# Designing a minibinder for adenylate kinase

The starting design is a 64-residue binder with three helices, set against adenylate kinase from Candidatus Doudnabacteria.

Target: MGLQKIIVFMGAPGSGKGTQTKLLSSKLGYEFFSTGELSREYAKQDSELGQKIKSIIDQGIILPIEIIRQIFIKKFESILNASGVILDGYPRTIEQVQLLEELMKKYNIQNILAVFLDADREKLVKRLLLRSELEKRADDDINAMTTRFDEYMTKTAPVKDYYERKGLLVHINGDQPIEAVQQEILEKIK

Starting binder: MKSSRRLTEKELEEIAEEALKFFDQNKSFPSPKEFYEKIKKRKGKDIARKALKIFLEIFMLLFS

Computed backbone of the complex, before any changes:
Amino acid sequence: MGLQKIIVFMGAPGSGKGTQTKLLSSKLGYEFFSTGELSREYAKQDSELGQKIKSIIDQGIILPIEIIRQIFIKKFESILNASGVILDGYPRTIEQVQLLEELMKKYNIQNILAVFLDADREKLVKRLLLRSELEKRADDDINAMTTRFDEYMTKTAPVKDYYERKGLLVHINGDQPIEAVQQEILEKIK
Amino acid sequence: MKSSRRLTEKELEEIAEEALKFFDQNKSFPSPKEFYEKIKKRKGKDIARKALKIFLEIFMLLFS
Repeated sequence: MGLQKIIVFMGAPGSGKGTQTKLLSSKLGYEFFSTGELSREYAKQDSELGQKIKSIIDQGIILPIEIIRQIFIKKFESILNASGVILDGYPRTIEQVQLLEELMKKYNIQNILAVFLDADREKLVKRLLLRSELEKRADDDINAMTTRFDEYMTKTAPVKDYYERKGLLVHINGDQPIEAVQQEILEKIK
Repeated sequence: MKSSRRLTEKELEEIAEEALKFFDQNKSFPSPKEFYEKIKKRKGKDIARKALKIFLEIFMLLFS
């Protein structure tokens, strides 16, 4: 079994996360694993599990842990020959952290690090100014955004706190050119 | 008929700065409803609704 390192990639959507995970996967020769992609693959299957997953995804909510256990374990075990893996969108809850730790113990994997890509506040203001001029959001979007806020603060924020408390979280300054962000990530994940 | 005006660039910047300060002061749970009410008291309902949208957009960019 070759899997030695797990990188949990976290950060805001506007932080350049997708670009950085692609570059990092290519540079390190690591597998990339997105729960969003995995869920969509299962949702296409003509099966009871696939139909259940499709229904949940269509509602835009986090998959229950019992469903995650069925699909995540199988995928995780399929990549054990890789030297490392980059996880995107997982873990999103403390229950999902516990499942990842169970698998790490089972396969004797000890090297894990969470990478949090910080957004620059000044860039954020500039982006909001441009965006509010270009798009009109309906007031119904405010309710959905409030629900997503509540879900993040109650379910996902504890995951970041968990890794930080364990000394397993590194912050990366996202306010840099793409290559500089990549170099900081490479330096800090060693 | 539209009932509200467009915010000026300066107003947008001020509201964004207030939202960031509110996040810093209320790190464990920066309540969107509390932020809305804070702005409503000073600037009225129309501006408070826009401020809430800005607050939530900042949250989505920083955390989700």

The binder's third helix supplies most contacts, lying along the target's Leu124, Leu128, Ile142, Met145 and Phe149. Binder loop residues Phe29 and Pro30 cover the target's Phe149 and Met153, while binder Asp24 and Glu57 form salt bridges with target Arg121 and Arg137, respectively.

All structures and outcomes here come from computation, with no experimental test. Each trial changes the template, the best binder so far.

## Trial 1

Q: What happens to predicted affinity with alanine in place of Leu61 and valine in place of Leu62?

A: It rises, and this becomes the template. In the third helix, Ala61 keeps the target's Leu128 but gives up Leu124, while Val62 keeps Leu124 and adds Arg121. Smaller side chains may let the helix sit more snugly, though neither change is tested alone.

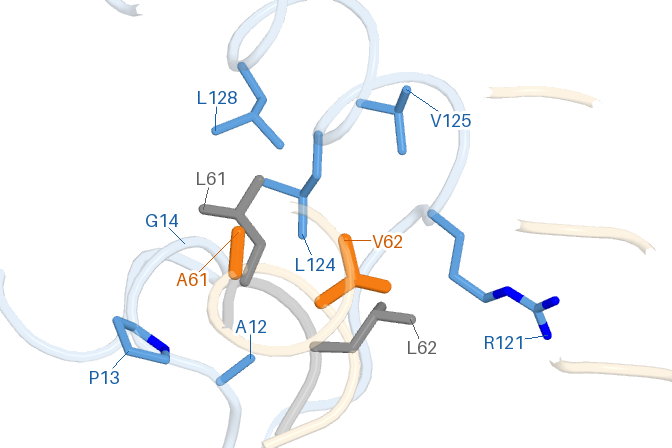
Ala61 and Val62 near target Arg121, Leu124 and Leu128, with old side chains gray, new ones orange and target residues blue. Each close-up shows one of several predicted models, with close polar atoms joined by dashes; a bond that most other predictions lack is treated as absent in the text.

## Trial 2

Q: Is glycine in place of Ala61, with tyrosine in place of Phe63, predicted to be beneficial, detrimental or neutral?

A: Strongly detrimental. In the template, Ala61 touches the target's Leu128 and Phe63 its Arg121; the variant has no reliable placement. Glycine may loosen the helix, or tyrosine's hydroxyl may fit poorly.

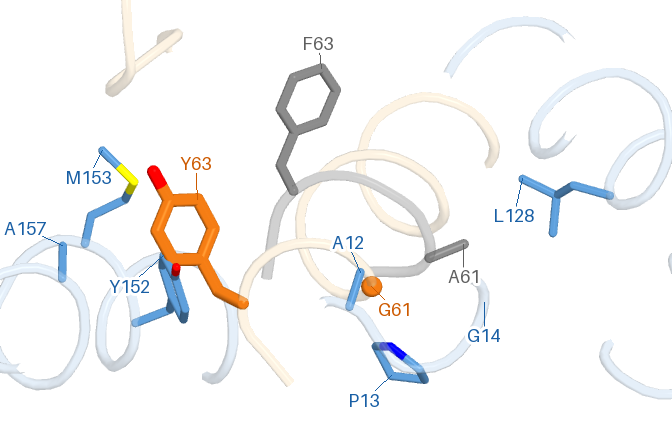
Gly61 and Tyr63, overlaid on the template's pose, near target Leu128 and Tyr152.

## Trial 3

Q: Consider histidine in place of Glu13 and leucine in place of Ile58. Do they raise, lower or preserve predicted binding?

A: They lower it sharply. His13, in the first helix, gains packing on the target's Leu129, but Leu58 touches only Leu128, where isoleucine also reaches Val125. Binder Leu20 loses Val125 too, so uncovering that nonpolar residue may be the cost.

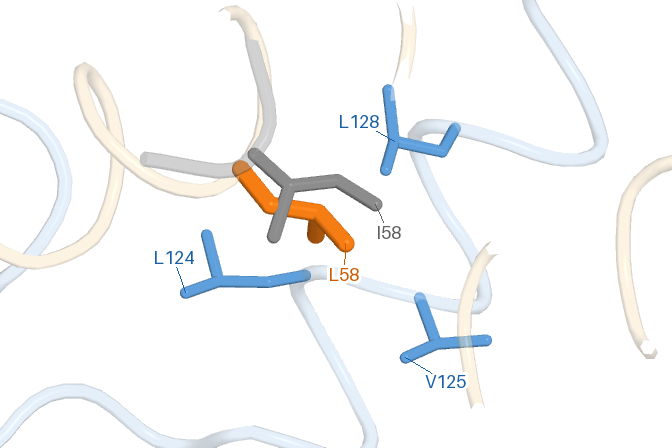
Leu58 beside target Leu124, Val125 and Leu128.

## Trial 4

Q: How does predicted affinity respond to glutamine in place of Leu12 and methionine in place of Ile58?

A: It falls. Leu12, in the first helix, rests on the target's Leu129 and Leu134, whereas polar glutamine only grazes Leu129 and Glu135. Met58, like Leu58, misses the target's Val125. Either loss could matter.

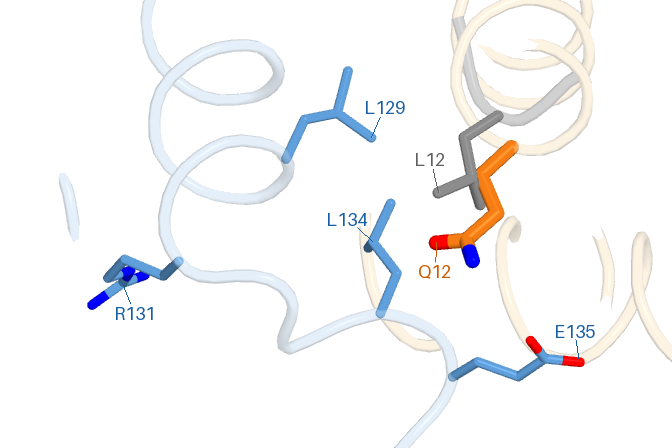
Gln12 near target Leu129, Leu134 and Glu135.

## Trial 5

Q: Which label fits the prediction for asparagine in place of Leu12 and tyrosine in place of Phe59: beneficial, detrimental or neutral?

A: Strongly detrimental. Asn12 loses the target's Leu134 and only brushes Leu129. Tyr59 retains phenylalanine's contacts with the target's Phe149, Tyr152 and Met153. Both changes bring polar groups to largely nonpolar patches, a plausible penalty.

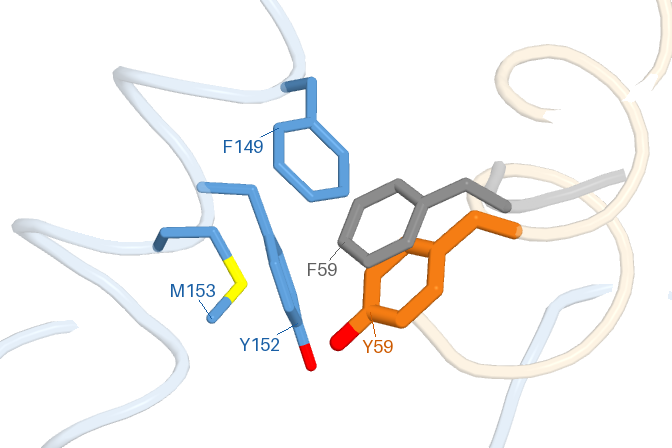
Tyr59 against target Phe149, Tyr152 and Met153.

## Trial 6

Q: Consider aspartate in place of Ser64. Does it raise, lower or preserve modelled binding?

A: It lowers it. The binder's last residue leaves the target's Tyr152 for salt bridges with the target's Lys17 and Arg92. These apparently fail to offset losses elsewhere, including binder Leu56's packing on target Phe149.

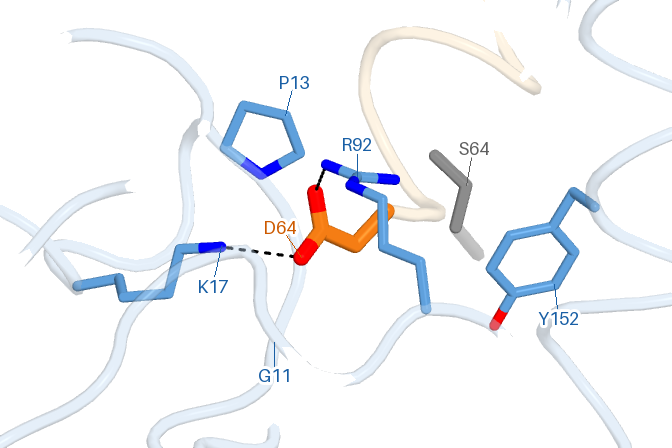
Asp64 with target Lys17, Arg92 and Tyr152.

## Trial 7

Q: What happens to predicted affinity with valine in place of Ile58 and glycine in place of Ala61?

A: It falls steeply, and no dependable pose emerges. Both changes trim side chains that rest on the target's Leu128. Gly61 is shared with trial 2, which makes it suspect without isolating it.

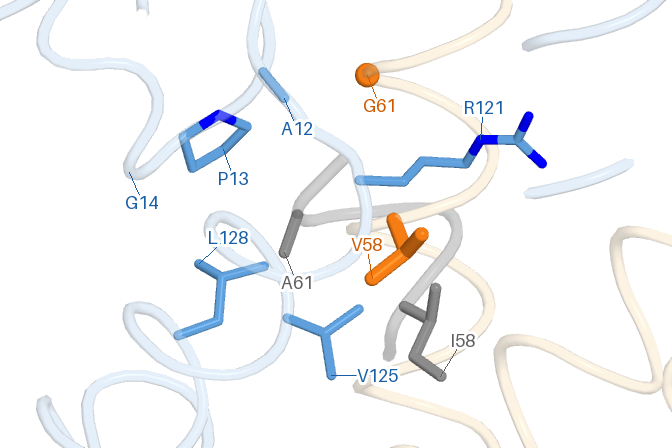
Val58 and Gly61 near target Val125 and Leu128.

## Trial 8

Q: Is leucine in place of Phe59, with isoleucine in place of Ser64, predicted to be beneficial, detrimental or neutral?

A: Strongly detrimental, with the binder's placement left uncertain. Leucine may cover the target's Phe149, Tyr152 and Met153 less well than an aromatic ring, or isoleucine may be too bulky where serine meets Tyr152.

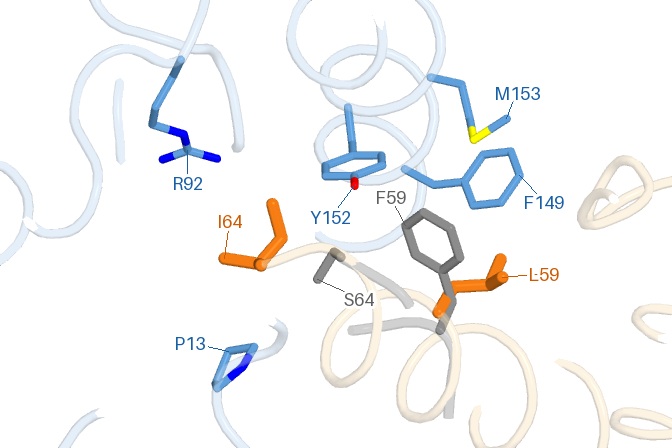
Leu59 and Ile64, overlaid on the template's pose, near target Phe149, Tyr152 and Met153.

## Trial 9

Q: Consider serine in place of Leu12 and tryptophan in place of Val62. Do they raise, lower or preserve predicted binding?

A: They lower it greatly, leaving no trustworthy pose. Serine removes the nonpolar side chain that meets the target's Leu129 and Leu134, and tryptophan may not fit where valine meets Arg121 and Leu124.

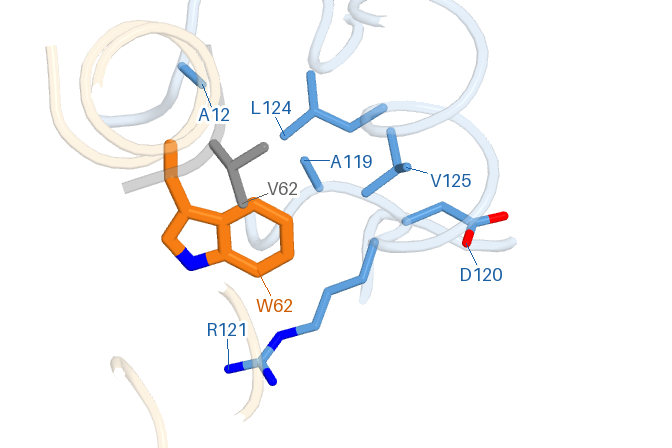
Trp62 near target Arg121, Leu124 and Val125.

## Trial 10

Q: What happens to computed affinity with leucine in place of Ser28?

A: It rises, and Leu28 joins the template. Either side chain at this loop position only skims the target's Met153, so the contacts do not explain the gain.

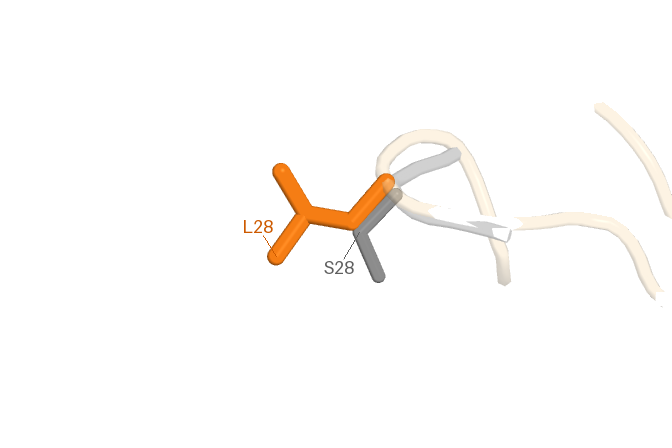
Leu28, with no target residue close enough to draw.

## Trial 11

Q: Is asparagine in place of Phe63, with aspartate in place of Ser64, predicted to be beneficial, detrimental or neutral?

A: Detrimental. Asn63 touches the target's Tyr152 but loses phenylalanine's backbone hydrogen bond to it and the packing on Arg121. Asp64 leaves Tyr152 and makes only glancing contacts, so the binder's tip seems less well anchored.

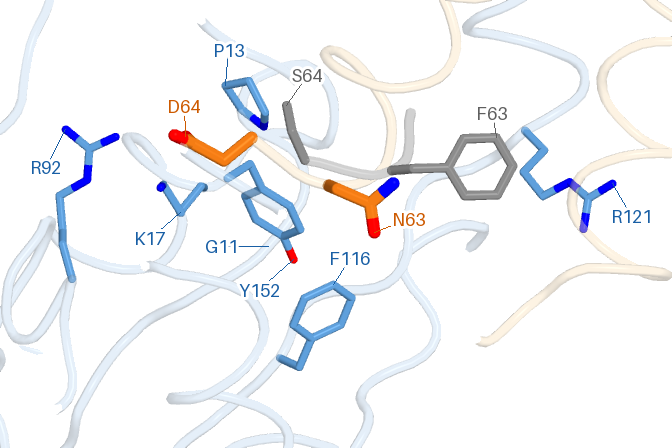
Asn63 and Asp64 near target Lys17, Arg92, Arg121 and Tyr152.

## Trial 12

Q: Consider arginine in place of Lys53. Does it raise, lower or preserve predicted binding?

A: It lowers it. From the third helix, lysine hydrogen-bonds to the backbone of the target's Arg137 and Ala138. Arginine keeps the charge but loses both bonds, suggesting that its broader tip suits this loop poorly.

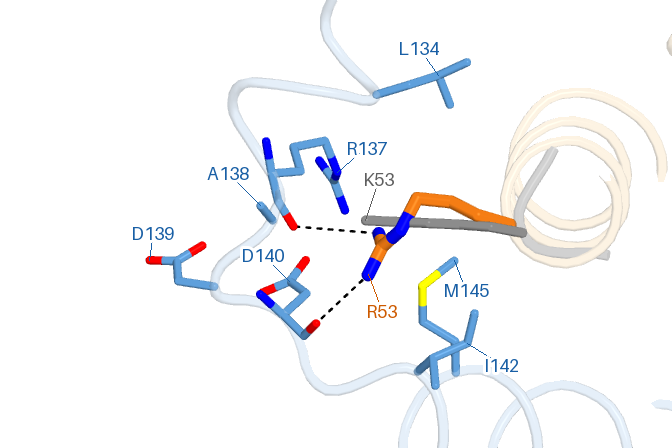
Arg53 near target Arg137, Ala138 and Ile142.

## Trial 13

Q: What happens to predicted affinity with aspartate in place of Ser64, now alongside Leu28?

A: It falls sharply. Aspartate forms a salt bridge with the target's Arg148 but again abandons Tyr152, which may be the more valuable partner.

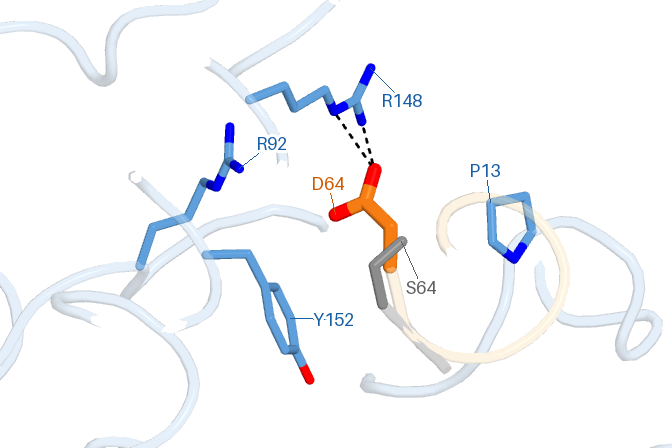
Asp64 with target Arg148 and Tyr152.

## Trial 14

Q: Is aspartate in place of Glu13, with methionine in place of Glu57, predicted to be beneficial, detrimental or neutral?

A: About neutral, so the template stays. Position 13 still just grazes the target's Leu129. Met57 loses the salt bridge to the target's Arg137 but adds Leu134 to its packing, perhaps an even exchange.

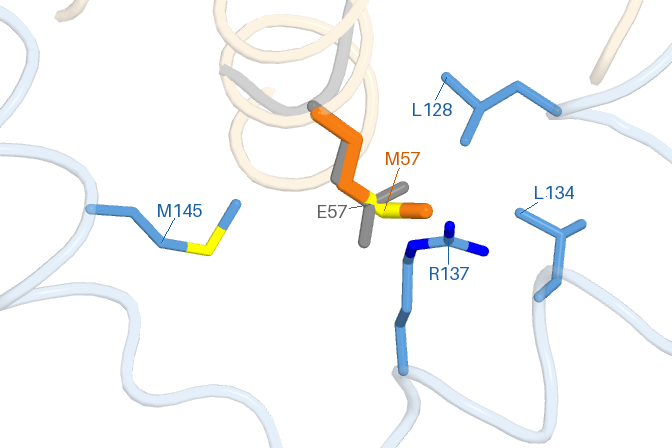
Met57 among target Leu128, Leu134, Arg137 and Met145.

## Trial 15

Q: Consider phenylalanine in place of Met60. Does it raise, lower or preserve modelled binding?

A: It raises it, and Phe60 is carried forward. This third-helix position gives up the target's Met145 but keeps Arg148 and Phe149, which a flat, rigid ring may suit better. The backbone hydrogen bond to target Tyr152 shifts from binder Phe63 to Ser64.

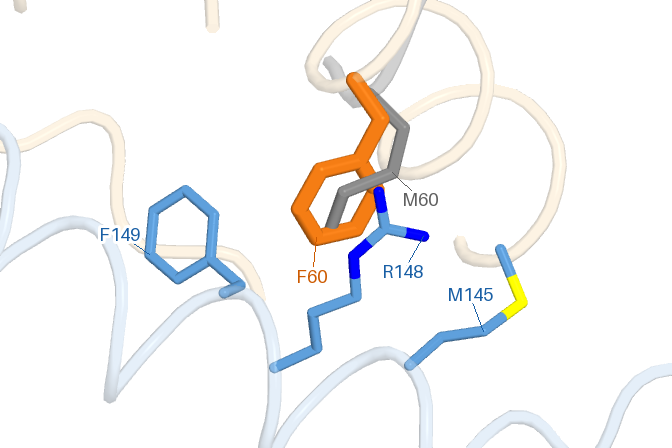
Phe60 beside target Met145, Arg148 and Phe149.

## Trial 16

Q: What happens to predicted affinity with aspartate in place of Ser64, now alongside Phe60?

A: It drops steeply. Aspartate pairs with the target's Arg148, losing both the packing and the hydrogen bond to Tyr152. Binder Val62 also loses target Leu124, and Phe63 loses Arg121, as if the helix end were pulled out of place.

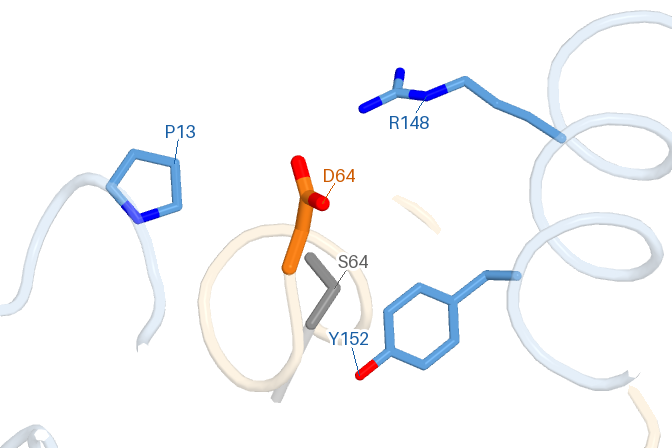
Asp64 near target Pro13, Arg148 and Tyr152.

## Trial 17

Q: Is asparagine in place of Asp24 predicted to be beneficial, detrimental or neutral?

A: Detrimental. Aspartate, in the first helix, forms a salt bridge with the target's Arg121. Asparagine, similar in size but uncharged, holds no lasting contact, suggesting that the charge matters.

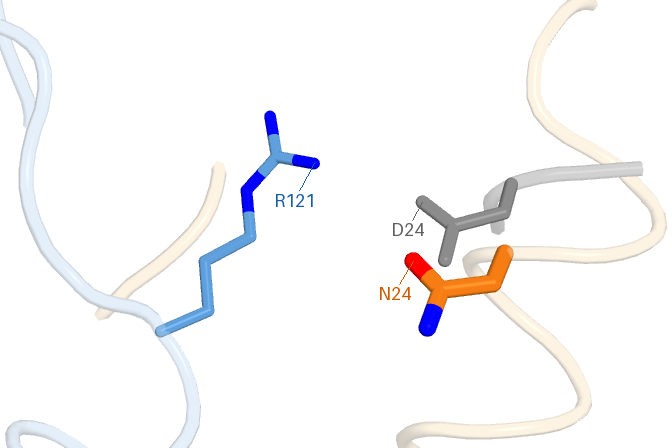
Asn24 near target Arg121.

## Trial 18

Q: Consider methionine in place of Glu17. Does it raise, lower or preserve predicted binding?

A: It lowers it. Neither side chain at this first-helix position contacts the target consistently. Binder Leu12 loses its packing on target Leu129, but the contacts offer no direct explanation.

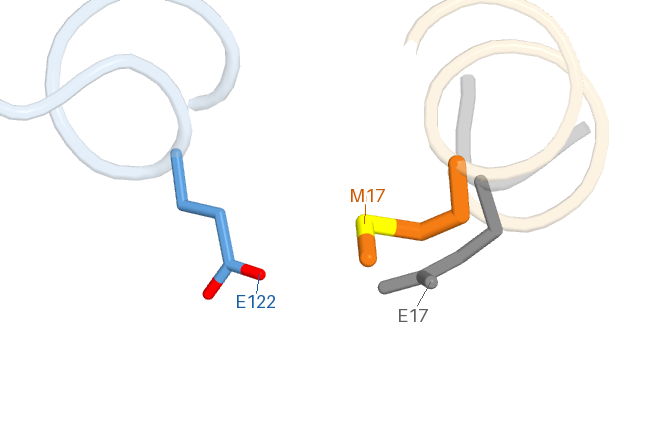
Binder Met17 near target Glu122.

## What the target wants

The best design comes from trial 15. It carries Leu28, Phe60, Ala61 and Val62, and is predicted to bind far better than the start, with a confidently modelled interface.

Final binder: MKSSRRLTEKELEEIAEEALKFFDQNKLFPSPKEFYEKIKKRKGKDIARKALKIFLEIFFAVFS

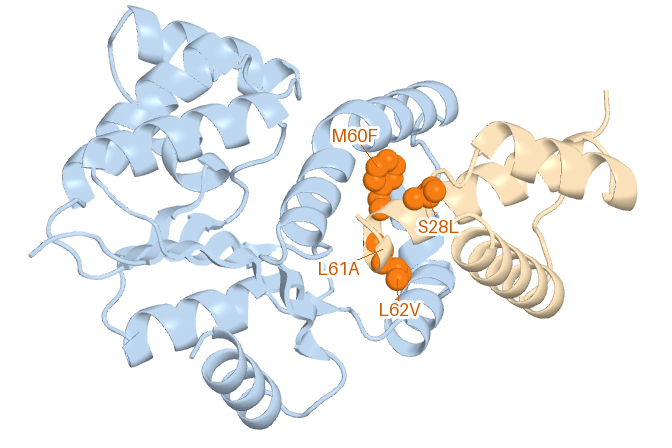
The final complex, with the target pale blue, the binder pale orange and changed side chains as orange spheres.

The predictions favor a largely nonpolar third helix: phenylalanines at binder positions 59 and 60 against the target's Phe149, Ile58 spanning its Val125 and Leu128, and compact Ala61 and Val62 beside its Leu128 and Leu124. Binder Leu12 adds cover for the target's Leu129 and Leu134, and Phe29 and Pro30 for its Phe149 and Met153. Leu28 helps for unclear reasons.

The favored polar anchors are binder Asp24 for target Arg121, Lys53 for the backbone of Arg137 and Ala138, and Ser64 for Tyr152. Binder position 57 appears to tolerate either glutamate or methionine.

The predictions argue against Asp64, despite the salt bridges it can form, and against Arg53, Asn24 and Met17 in the binder. Polar residues at 12, glycine at 61, tryptophan at 62 and replacements for Ile58, Phe59 or Phe63 also look unfavorable, though each is seen only in combination with another change.